# Side-chain changes in a minibinder against a response regulatory domain-containing protein

The target is a response regulatory domain-containing protein from Alphaproteobacteria.

Target sequence: MAVDYSKLSILIVEDDTFTRGLIRKVLKEIGVRSISESSNGKDGLMEVVRTRPDIVFCDIHMAPMNGKQFLQGVRGIKVKDVDKTPVIFLTGDADLSTVRFAKEHNVNGYLVKPISLAKLRDSIDAVVSSNVGMTQWLT

Starting binder sequence: SRERLDRAAEEAVEVMSRIKEEDGSPEVDEEVGLRAFREMKRIARKYGVDARALLYRLAEENVGVGMYLAAAIVFLFEEERNQ

Structure prediction before any mutation:
């Protein structure tokens, strides 16, 4: 079964305007229609609760709230399954400390920059296929 | 008015900070989140302002109570969905 990207709500948390715009464009090319954006972890946390996205793409290196702190915030809100929101990290590298942190906090995947359509699509497909509750996004 | 909203926000920051201090937890559960939401509704009523406006006004300021504010907003939308 193929994913119906037009049914997904995706949040991008990335402080670099160029990178954020590129990801938005690629997601639109994939077929995602509902895209929200935040330029930092603090605003990203508010957007998670406001829009309740199906998937979050979050850069690790941001301020004033880096991606690790953002993830900790999401996982710490034990209200109405907010803490279960799928999060995929965007990273320039995947060192052991970041991988351990992500596993300890149930991150749902990594994308190593540079970002491509195939990488974004594959990460979305992986999250959707691994979550039975997301079957409404299948065609 | 904006003046009433600003005064409400000042009290709301103080109350949220107290809730955070008393809670002390790295996580916000439903009990604490609901308490935060109820306090924000009480303050909004006290100053004659809309609760949604107050919560979003605090989101603009975001003075160290982010998870508690986020949790209260979850309950705001839950309440709105049920009306």
């Amino acid at each position: 079964m193929a994913v119906d990207y037009s049914k997904l709500s995706i949040l991008i948390v990335e402080d670099d305007t160029f990178t954020r715009g590129l990801i938005r464009k690629v997601l639109k090319e994939i077929g995602v229609r509902s895209i929200s954006e935040s330029s930092n972890g603090k605003d990203g946390l508010m957007e998670v609760v406001r829009t309740r996205p199906d998937i979050v793409f979050c850069d690790i290196h941001m301020a004033p709230m880096n991606g690790k702190q953002f993830l900790q915030g999401v996982r710490g809100i034990k209200v109405k399954d907010v803490d279960k929101t799928p999060v995929i990290f965007l990273t320039g590298d995947a060192d052991l400390s970041t991988v351990r942190f992500a596993k300890e906090h149930n991150v749902n995947g990594y994308l190593v920059k540079p970002i491509s359509l195939a990488k974004l699509r594959d990460s979305i497909d992986a999250v959707v296929s691994s979550n039975v509750g997301m079957t409404q996004w299948l065609t | 008015s904006r003046e009433r909203l600003d005064r409400a926000a000042e009290e709301a920051v103080e109350v949220m900070s107290r809730i955070k201090e008393e809670d002390g937890s790295p996580e916000v559960d439903e009990e604490v989140g609901l308490r935060a939401f109820r306090e924000m509704k009480r303050i909004a009523r006290k100053y004659g302002v809309d609760a949604r406006a107050l919560l979003y006004r605090l989101a603009e300021e975001n003075v160290g109570v982010g998870m508690y504010l986020a949790a209260a907003i979850v309950f705001l939308f839950e309440e709105e969905r049920n009306q």

Nothing here is measured: every structure and every effect on binding is a model's prediction.

## Round 1: E27Q

Relative to the starting design, the first incumbent, would E27Q be expected to raise or lower binding?

Result: Lower it, most likely, and by a lot. The binder's loop residue E27 rests against target G76 and K78. Glutamine keeps the size and removes the charge, yet the variant cannot be placed reliably on the target, so there are no new contacts to explain the loss. The incumbent stays.

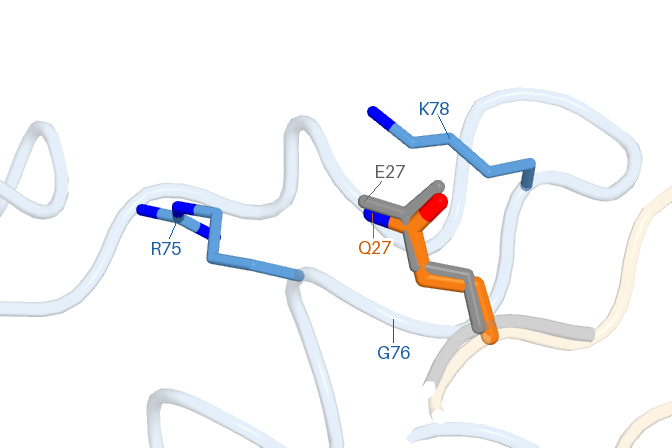
E27Q beside target R75, G76 and K78, with the old side chain in gray, the new one in orange and target residues in blue. Here and below, any dashes link polar atoms that lie close in one sampled model; the description keeps to bonds found in a majority of the models.

## Round 2: V28Y

What's the verdict on V28Y?

Result: Unfavourable, with much weaker predicted binding. V28, in the same binder loop, forms backbone-to-backbone hydrogen bonds with target G76 and K78. With tyrosine, no dependable binding arrangement emerges. The large ring may make it harder for the backbones to pair. V28 is kept.

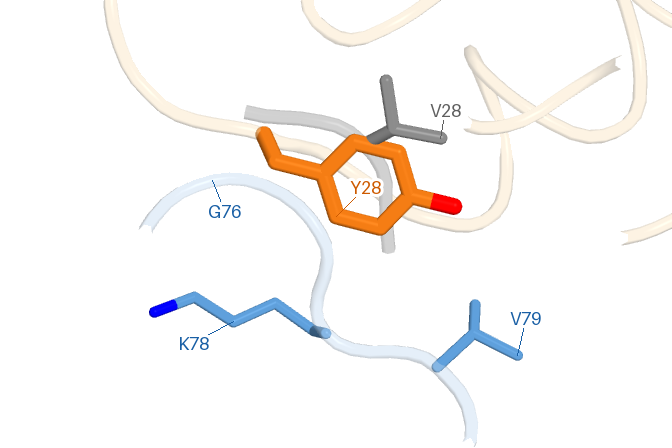
V28Y with target G76, K78 and V79.

## Round 3: M67R

True or false: with M67R, the binder is predicted to bind less well than the incumbent.

Result: False; it is predicted to bind about as well. M67, on binder helix 4, lies against target G73, G76 and I77, and arginine covers the same residues. Elsewhere, binder Y56 loses contact with target R50. Arginine's long, flexible stem can probably stand in for methionine here. With no clear gain, M67 stays.

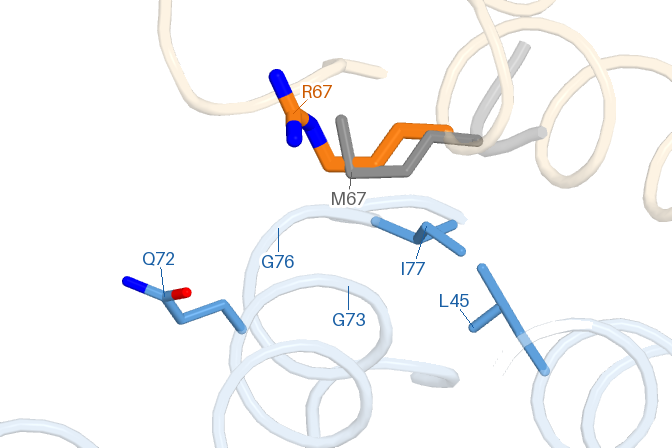
M67R among target L45, Q72, G73, G76 and I77.

## Round 4: I73L

In which direction does the predicted affinity move with I73L?

Result: Upward, by a large computed margin. On binder helix 4, isoleucine touches target V49, while leucine reaches both V49 and M46. Branching farther from the backbone may fit this hydrophobic patch better, and leucine generally suits helices.

Other contacts shift too, so the gain may not be purely local. Binder E30 gains a hydrogen bond to the backbone of target K80, and binder F75 and F77 pick up target K80 and V49, respectively. Binder Y56, A59 and N62 lose their respective contacts with target R50, M46 and K42. The I73L variant becomes the incumbent.

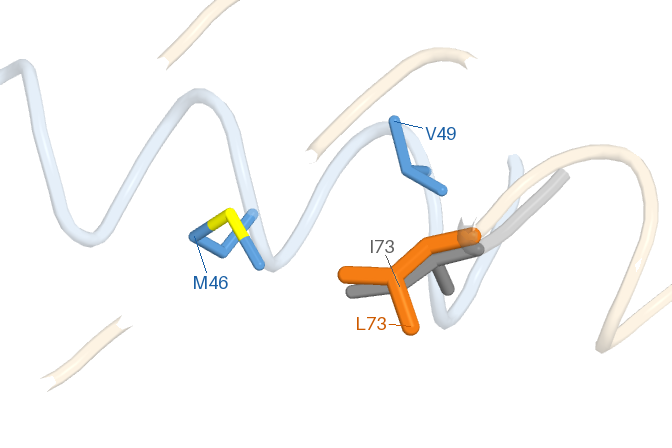
I73L next to target M46 and V49.

## Round 5: F75D

Is the F75D variant predicted to bind the target more strongly?

Result: No, it is predicted to bind far more weakly. F75, on binder helix 4, leans on target V79 and K80, whereas the aspartate variant has no trustworthy modelled complex. A short, charged group is probably a poor replacement for a ring against valine, even with a lysine nearby. F75 stays.

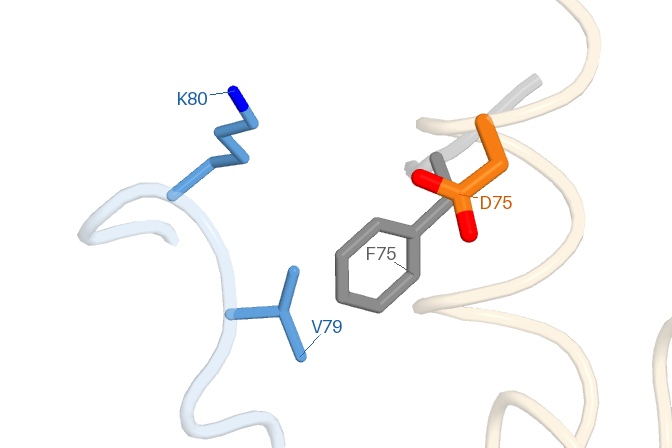
F75D beside target V79 and K80.

## Round 6: V28Y

If V28Y is introduced now, alongside L73, does predicted binding go down?

Result: Yes, it drops steeply in the model. Y28 touches target K78 and V79, but V28's backbone hydrogen bonds to target G76 and K78 are gone. Binder E27 also loses target G76 and K78, and binder E30 loses target V79.

New contacts do not compensate: binder A70 and A71 meet target I77 and V79, respectively, and binder R81 hydrogen-bonds to the backbone of target R50. This suggests that the loop's backbone pairing is worth more than the added contacts. The incumbent stands.

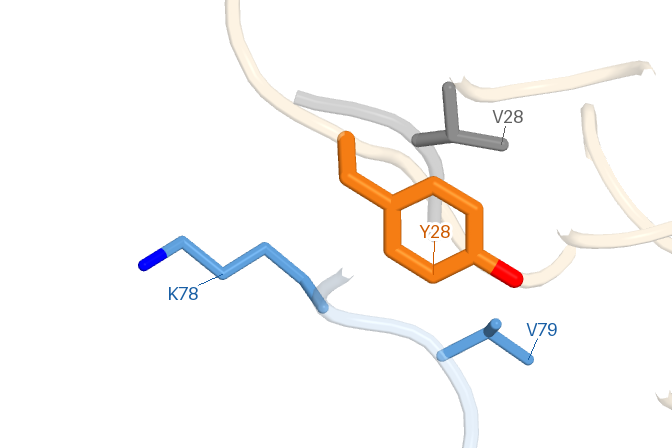
V28Y near target K78 and V79, with the old binder superimposed on the new pose.

## Round 7: E27P

Relative to the incumbent, would E27P be expected to raise or lower binding?

Result: Neither; binding is expected to stay about the same. Proline keeps the loop's contacts with target G76 and K78. Binder E30 adds a backbone-to-backbone hydrogen bond with target K78, and binder R81 bonds to the backbone of target R50. A negative charge therefore seems unnecessary at position 27, at least alongside L73, which leaves E27Q unexplained. E27 is retained.

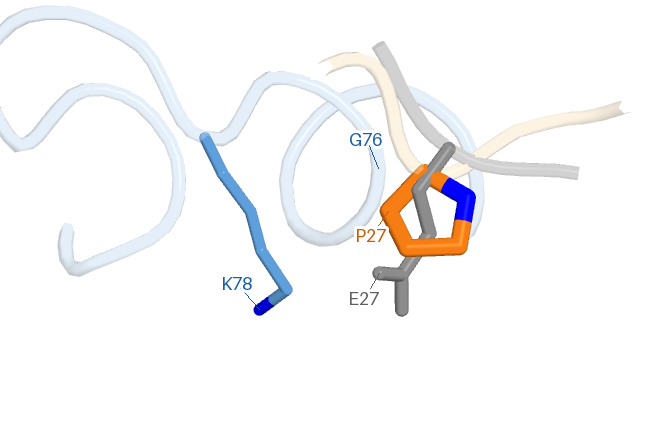
E27P with target G76 and K78.

## Round 8: F77K

What's the verdict on F77K?

Result: Favourable, with better predicted binding. F77, on binder helix 4, sits against target V49 and R50. Lysine preserves those contacts and adds hydrogen bonds to the backbone of both residues. Its carbon chain plausibly replaces the ring's packing while its amino group satisfies carbonyls near the end of the target helix.

Binder L69 also gains contact with target M46, while binder E30 loses its hydrogen bond to target K80 and binder F75 slips off that lysine. F77K joins I73L in the incumbent.

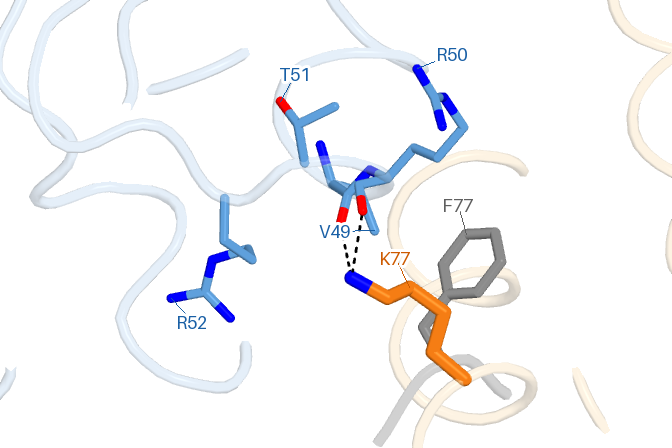
F77K alongside target V49, R50, T51 and R52.

## Round 9: V74N

True or false: with V74N, the binder is predicted to bind less well than the incumbent.

Result: True, and the predicted loss is large. V74, on binder helix 4, nestles among target V49, V79 and K80, bridging a target helix and loop. The asparagine variant finds no convincing placement. A polar amide is probably costly to bury in this largely nonpolar spot. V74 stays.

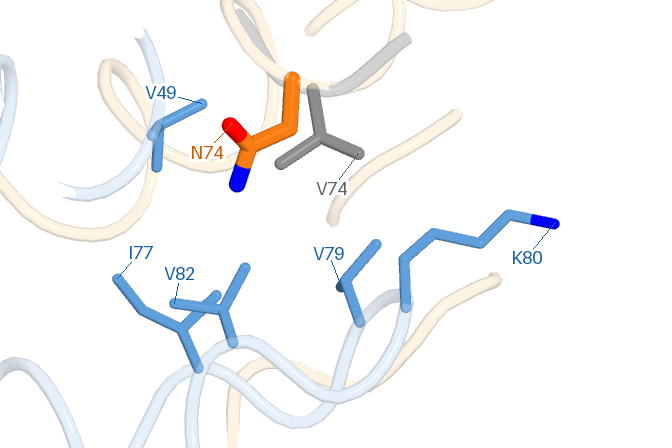
V74N superimposed on the earlier design's pose, with target V49, I77, V79, K80 and V82.

## Round 10: F75L

In which direction does the predicted affinity move with F75L?

Result: Sharply downward, in the model. Binder F75 now contacts only target V79, and leucine touches both V79 and K80. However, binder L73 loses target M46, binder K77 stops packing against target V49, and binder Y56 moves from target M46 to R50. Hydrophobicity alone seems insufficient; the ring may help seat the whole helix. F75 is kept.

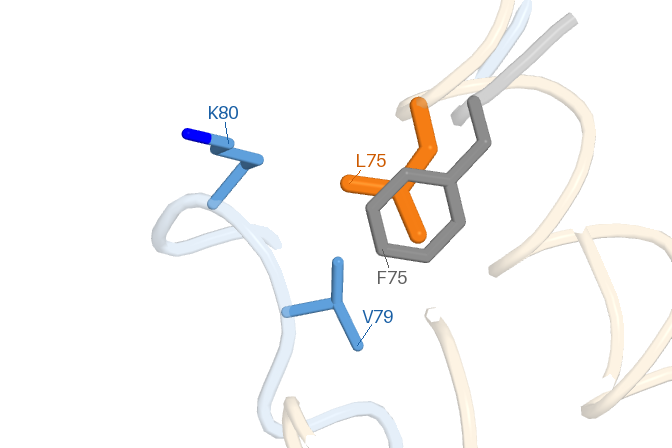
F75L next to target V79 and K80.

## Round 11: Y56E

Is the Y56E variant predicted to bind the target more strongly?

Result: No, its computed binding is far weaker. Y56, on binder helix 3, lies against target M46. Glutamate trades that contact for a salt bridge with target R50. An ion pair competing with water may be worth less than an aromatic ring covering methionine. The incumbent is unchanged.

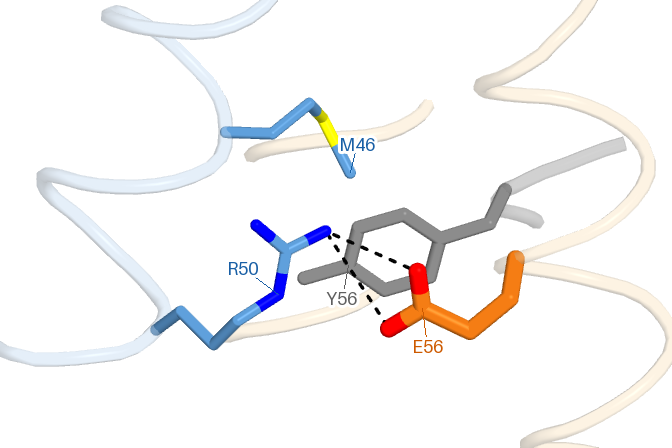
Y56E with target M46 and R50.

## Round 12: M67V

If M67V is introduced, does predicted binding go down?

Result: Yes, it is predicted to drop. Binder M67 spans target G73, G76 and I77, but valine reaches only G73. Because arginine keeps the full span at no apparent cost, reach probably matters more here than simple hydrophobicity. M67 stays.

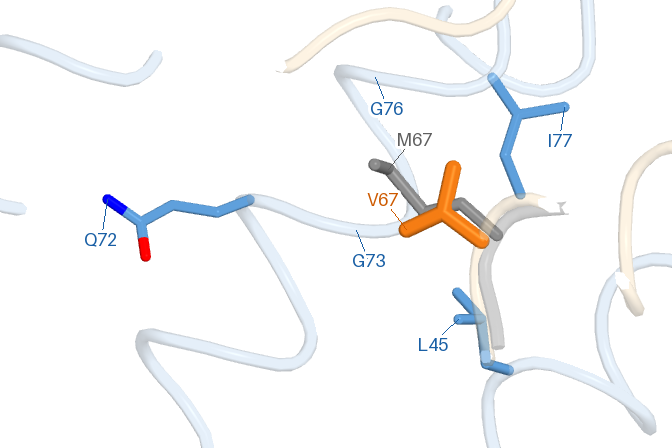
M67V among target L45, Q72, G73, G76 and I77.

## Round 13: Y56Q

Relative to the incumbent, would Y56Q be expected to raise or lower binding?

Result: Lower it, most likely, and substantially. Binder Y56's contact with target M46 disappears, and glutamine forms no lasting contact in its place. Neutral glutamine and charged glutamate both fare badly, which points to the missing ring as the shared cause. Y56 is retained.

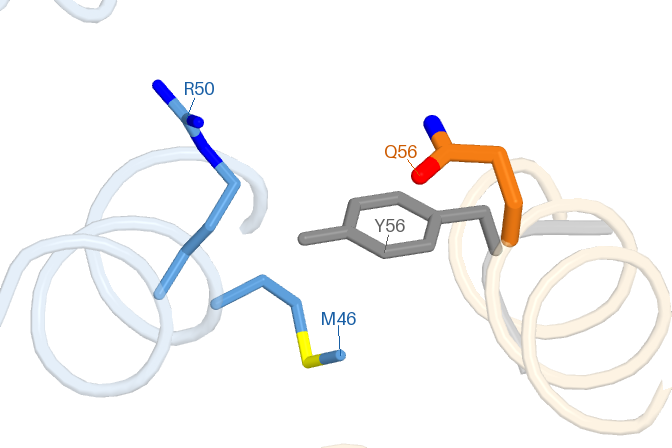
Y56Q beside target M46 and R50.

## Round 14: F75A

What's the verdict on F75A?

Result: Unfavourable, with far weaker predicted binding. Alanine removes the binder ring that meets target V79, and the binder's position on the target becomes uncertain. Since alanine suits helices and adds no charge, lost packing is the likelier explanation. The incumbent stands.

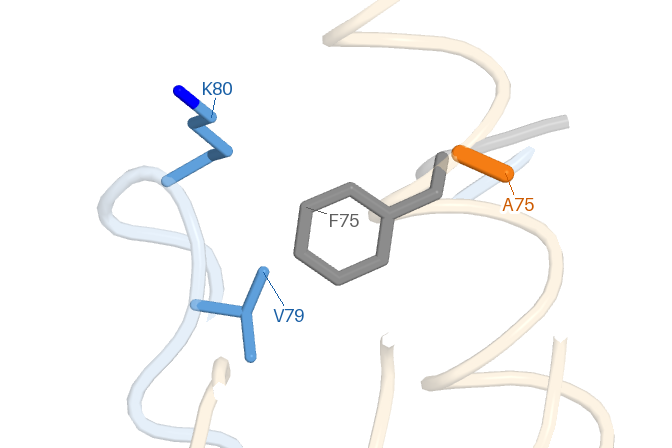
F75A superimposed on the earlier design's pose, with target V79 and K80.

## Round 15: G66V

True or false: with G66V, the binder is predicted to bind less well than the incumbent.

Result: False; it is predicted to bind far better. G66, on binder helix 4, only grazes target L45. Valine presses against target K42 and M46, although binder L73 gives up its own contact with M46. The new side chain probably fills space that glycine leaves empty, meeting the methionine and the lysine's nonpolar stem. G66V joins I73L and F77K in the incumbent.

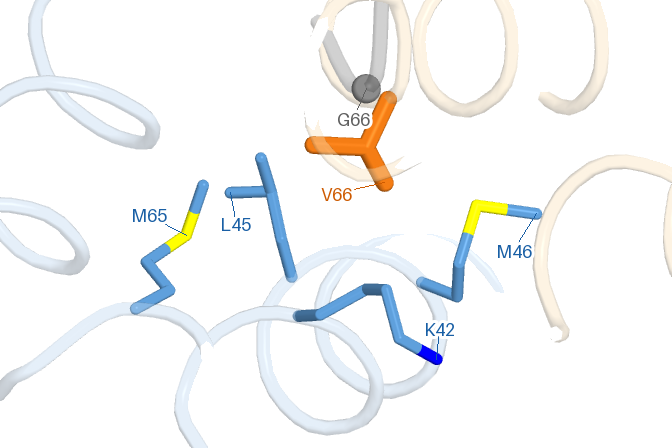
G66V among target K42, L45, M46 and M65.

## Round 16: F75Y

In which direction does the predicted affinity move with F75Y?

Result: Nowhere much; the prediction stays about level. Tyrosine rests on target V79 just as binder F75 does. Set beside aspartate, leucine and alanine, this suggests that the position needs an aromatic ring and tolerates an added hydroxyl. The incumbent keeps F75.

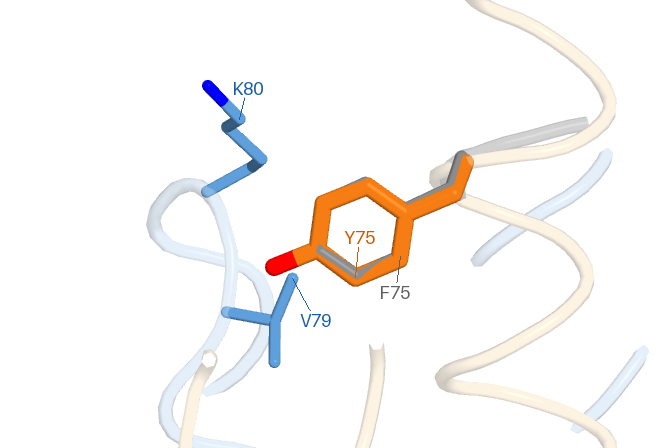
F75Y with target V79 and K80.

## Round 17: A70G

Is the A70G variant predicted to bind the target more strongly?

Result: No, it is predicted to bind much more weakly. A70, on binder helix 4, lightly brushes target L45, M46, V49 and I77, and glycine brushes all but L45. Binder V66 shifts from target K42 to L45, and binder K77 loses its packing against target V49. These modest shifts do not fully explain the loss; glycine may also loosen the helix or leave a small cavity. A70 stays.

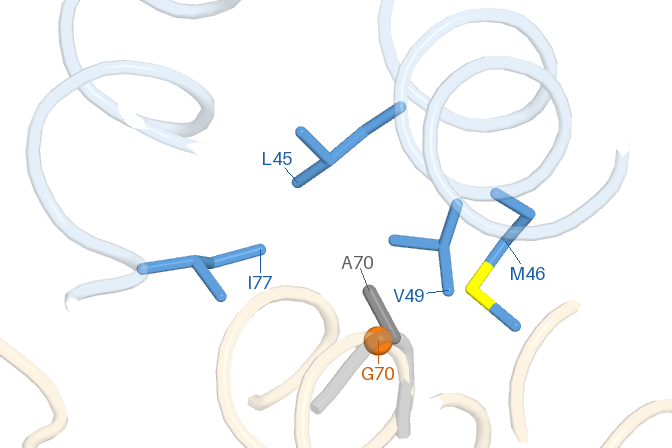
A70G facing target L45, M46, V49 and I77.

## Round 18: M67Y

If M67Y is introduced, does predicted binding go down?

Result: Yes, the model shows a large drop. Tyrosine keeps binder M67's contact with target G73 but leaves G76 and I77, instead meeting target L45 and M65 and hydrogen-bonding to the backbone of target Q69. Binder V66 and A70 also settle against target L45. As with valine, losing target G76 and I77 accompanies a poorer outcome, so the rigid ring probably cannot follow the path of methionine or arginine. M67 is kept.

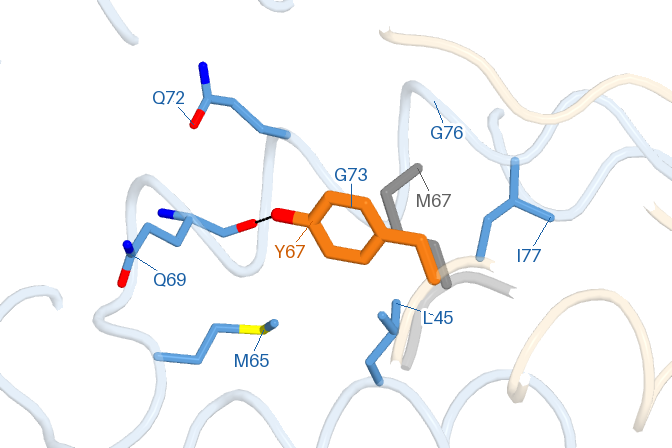
M67Y with target L45, M65, Q69, G73, G76 and I77.

## The design with G66V, I73L and F77K

The best design overall carries G66V, I73L and F77K. It is predicted to bind far better than the starting design, and its interface is modelled with confidence.

Final binder sequence: SRERLDRAAEEAVEVMSRIKEEDGSPEVDEEVGLRAFREMKRIARKYGVDARALLYRLAEENVGVVMYLAAALVFLKEEERNQ

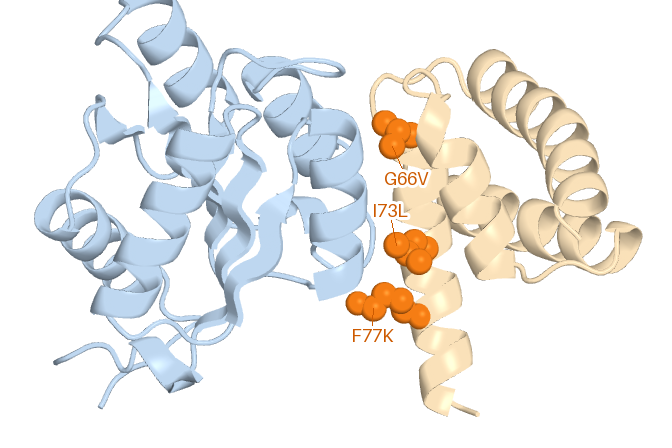
The whole final complex, with the target in pale blue, the binder in pale orange and the side chains from G66V, I73L and F77K as orange spheres.

## What this target wants from a binder

The predictions favour a mostly nonpolar face on binder helix 4, spanning the target's helical K42, M46, V49 and R50 and its I77 to K80 loop. On the binder, that means valine over glycine at 66, alanine over glycine at 70, leucine over isoleucine at 73, and nonpolar valine at 74. Position 67 appears to need a long, flexible side chain that reaches target G76 and I77, and position 75 an aromatic ring against target V79. At binder position 77, lysine is favoured, combining packing with hydrogen bonds to the backbone of target V49 and R50.

Outside that helix, the predictions favour binder Y56 against target M46, and binder V28 with its backbone paired to target G76 and K78. Binder position 27 accepts glutamate or proline, while glutamine fares badly in the starting design.

They argue against glycine at binder positions 66 and 70, tyrosine at 28 or 67, a short side chain at 67, a polar amide at 74, and removing the ring at 56 or 75. In these models, a new salt bridge or hydrogen bond does not make up for losing key packing or the loop's backbone pairing.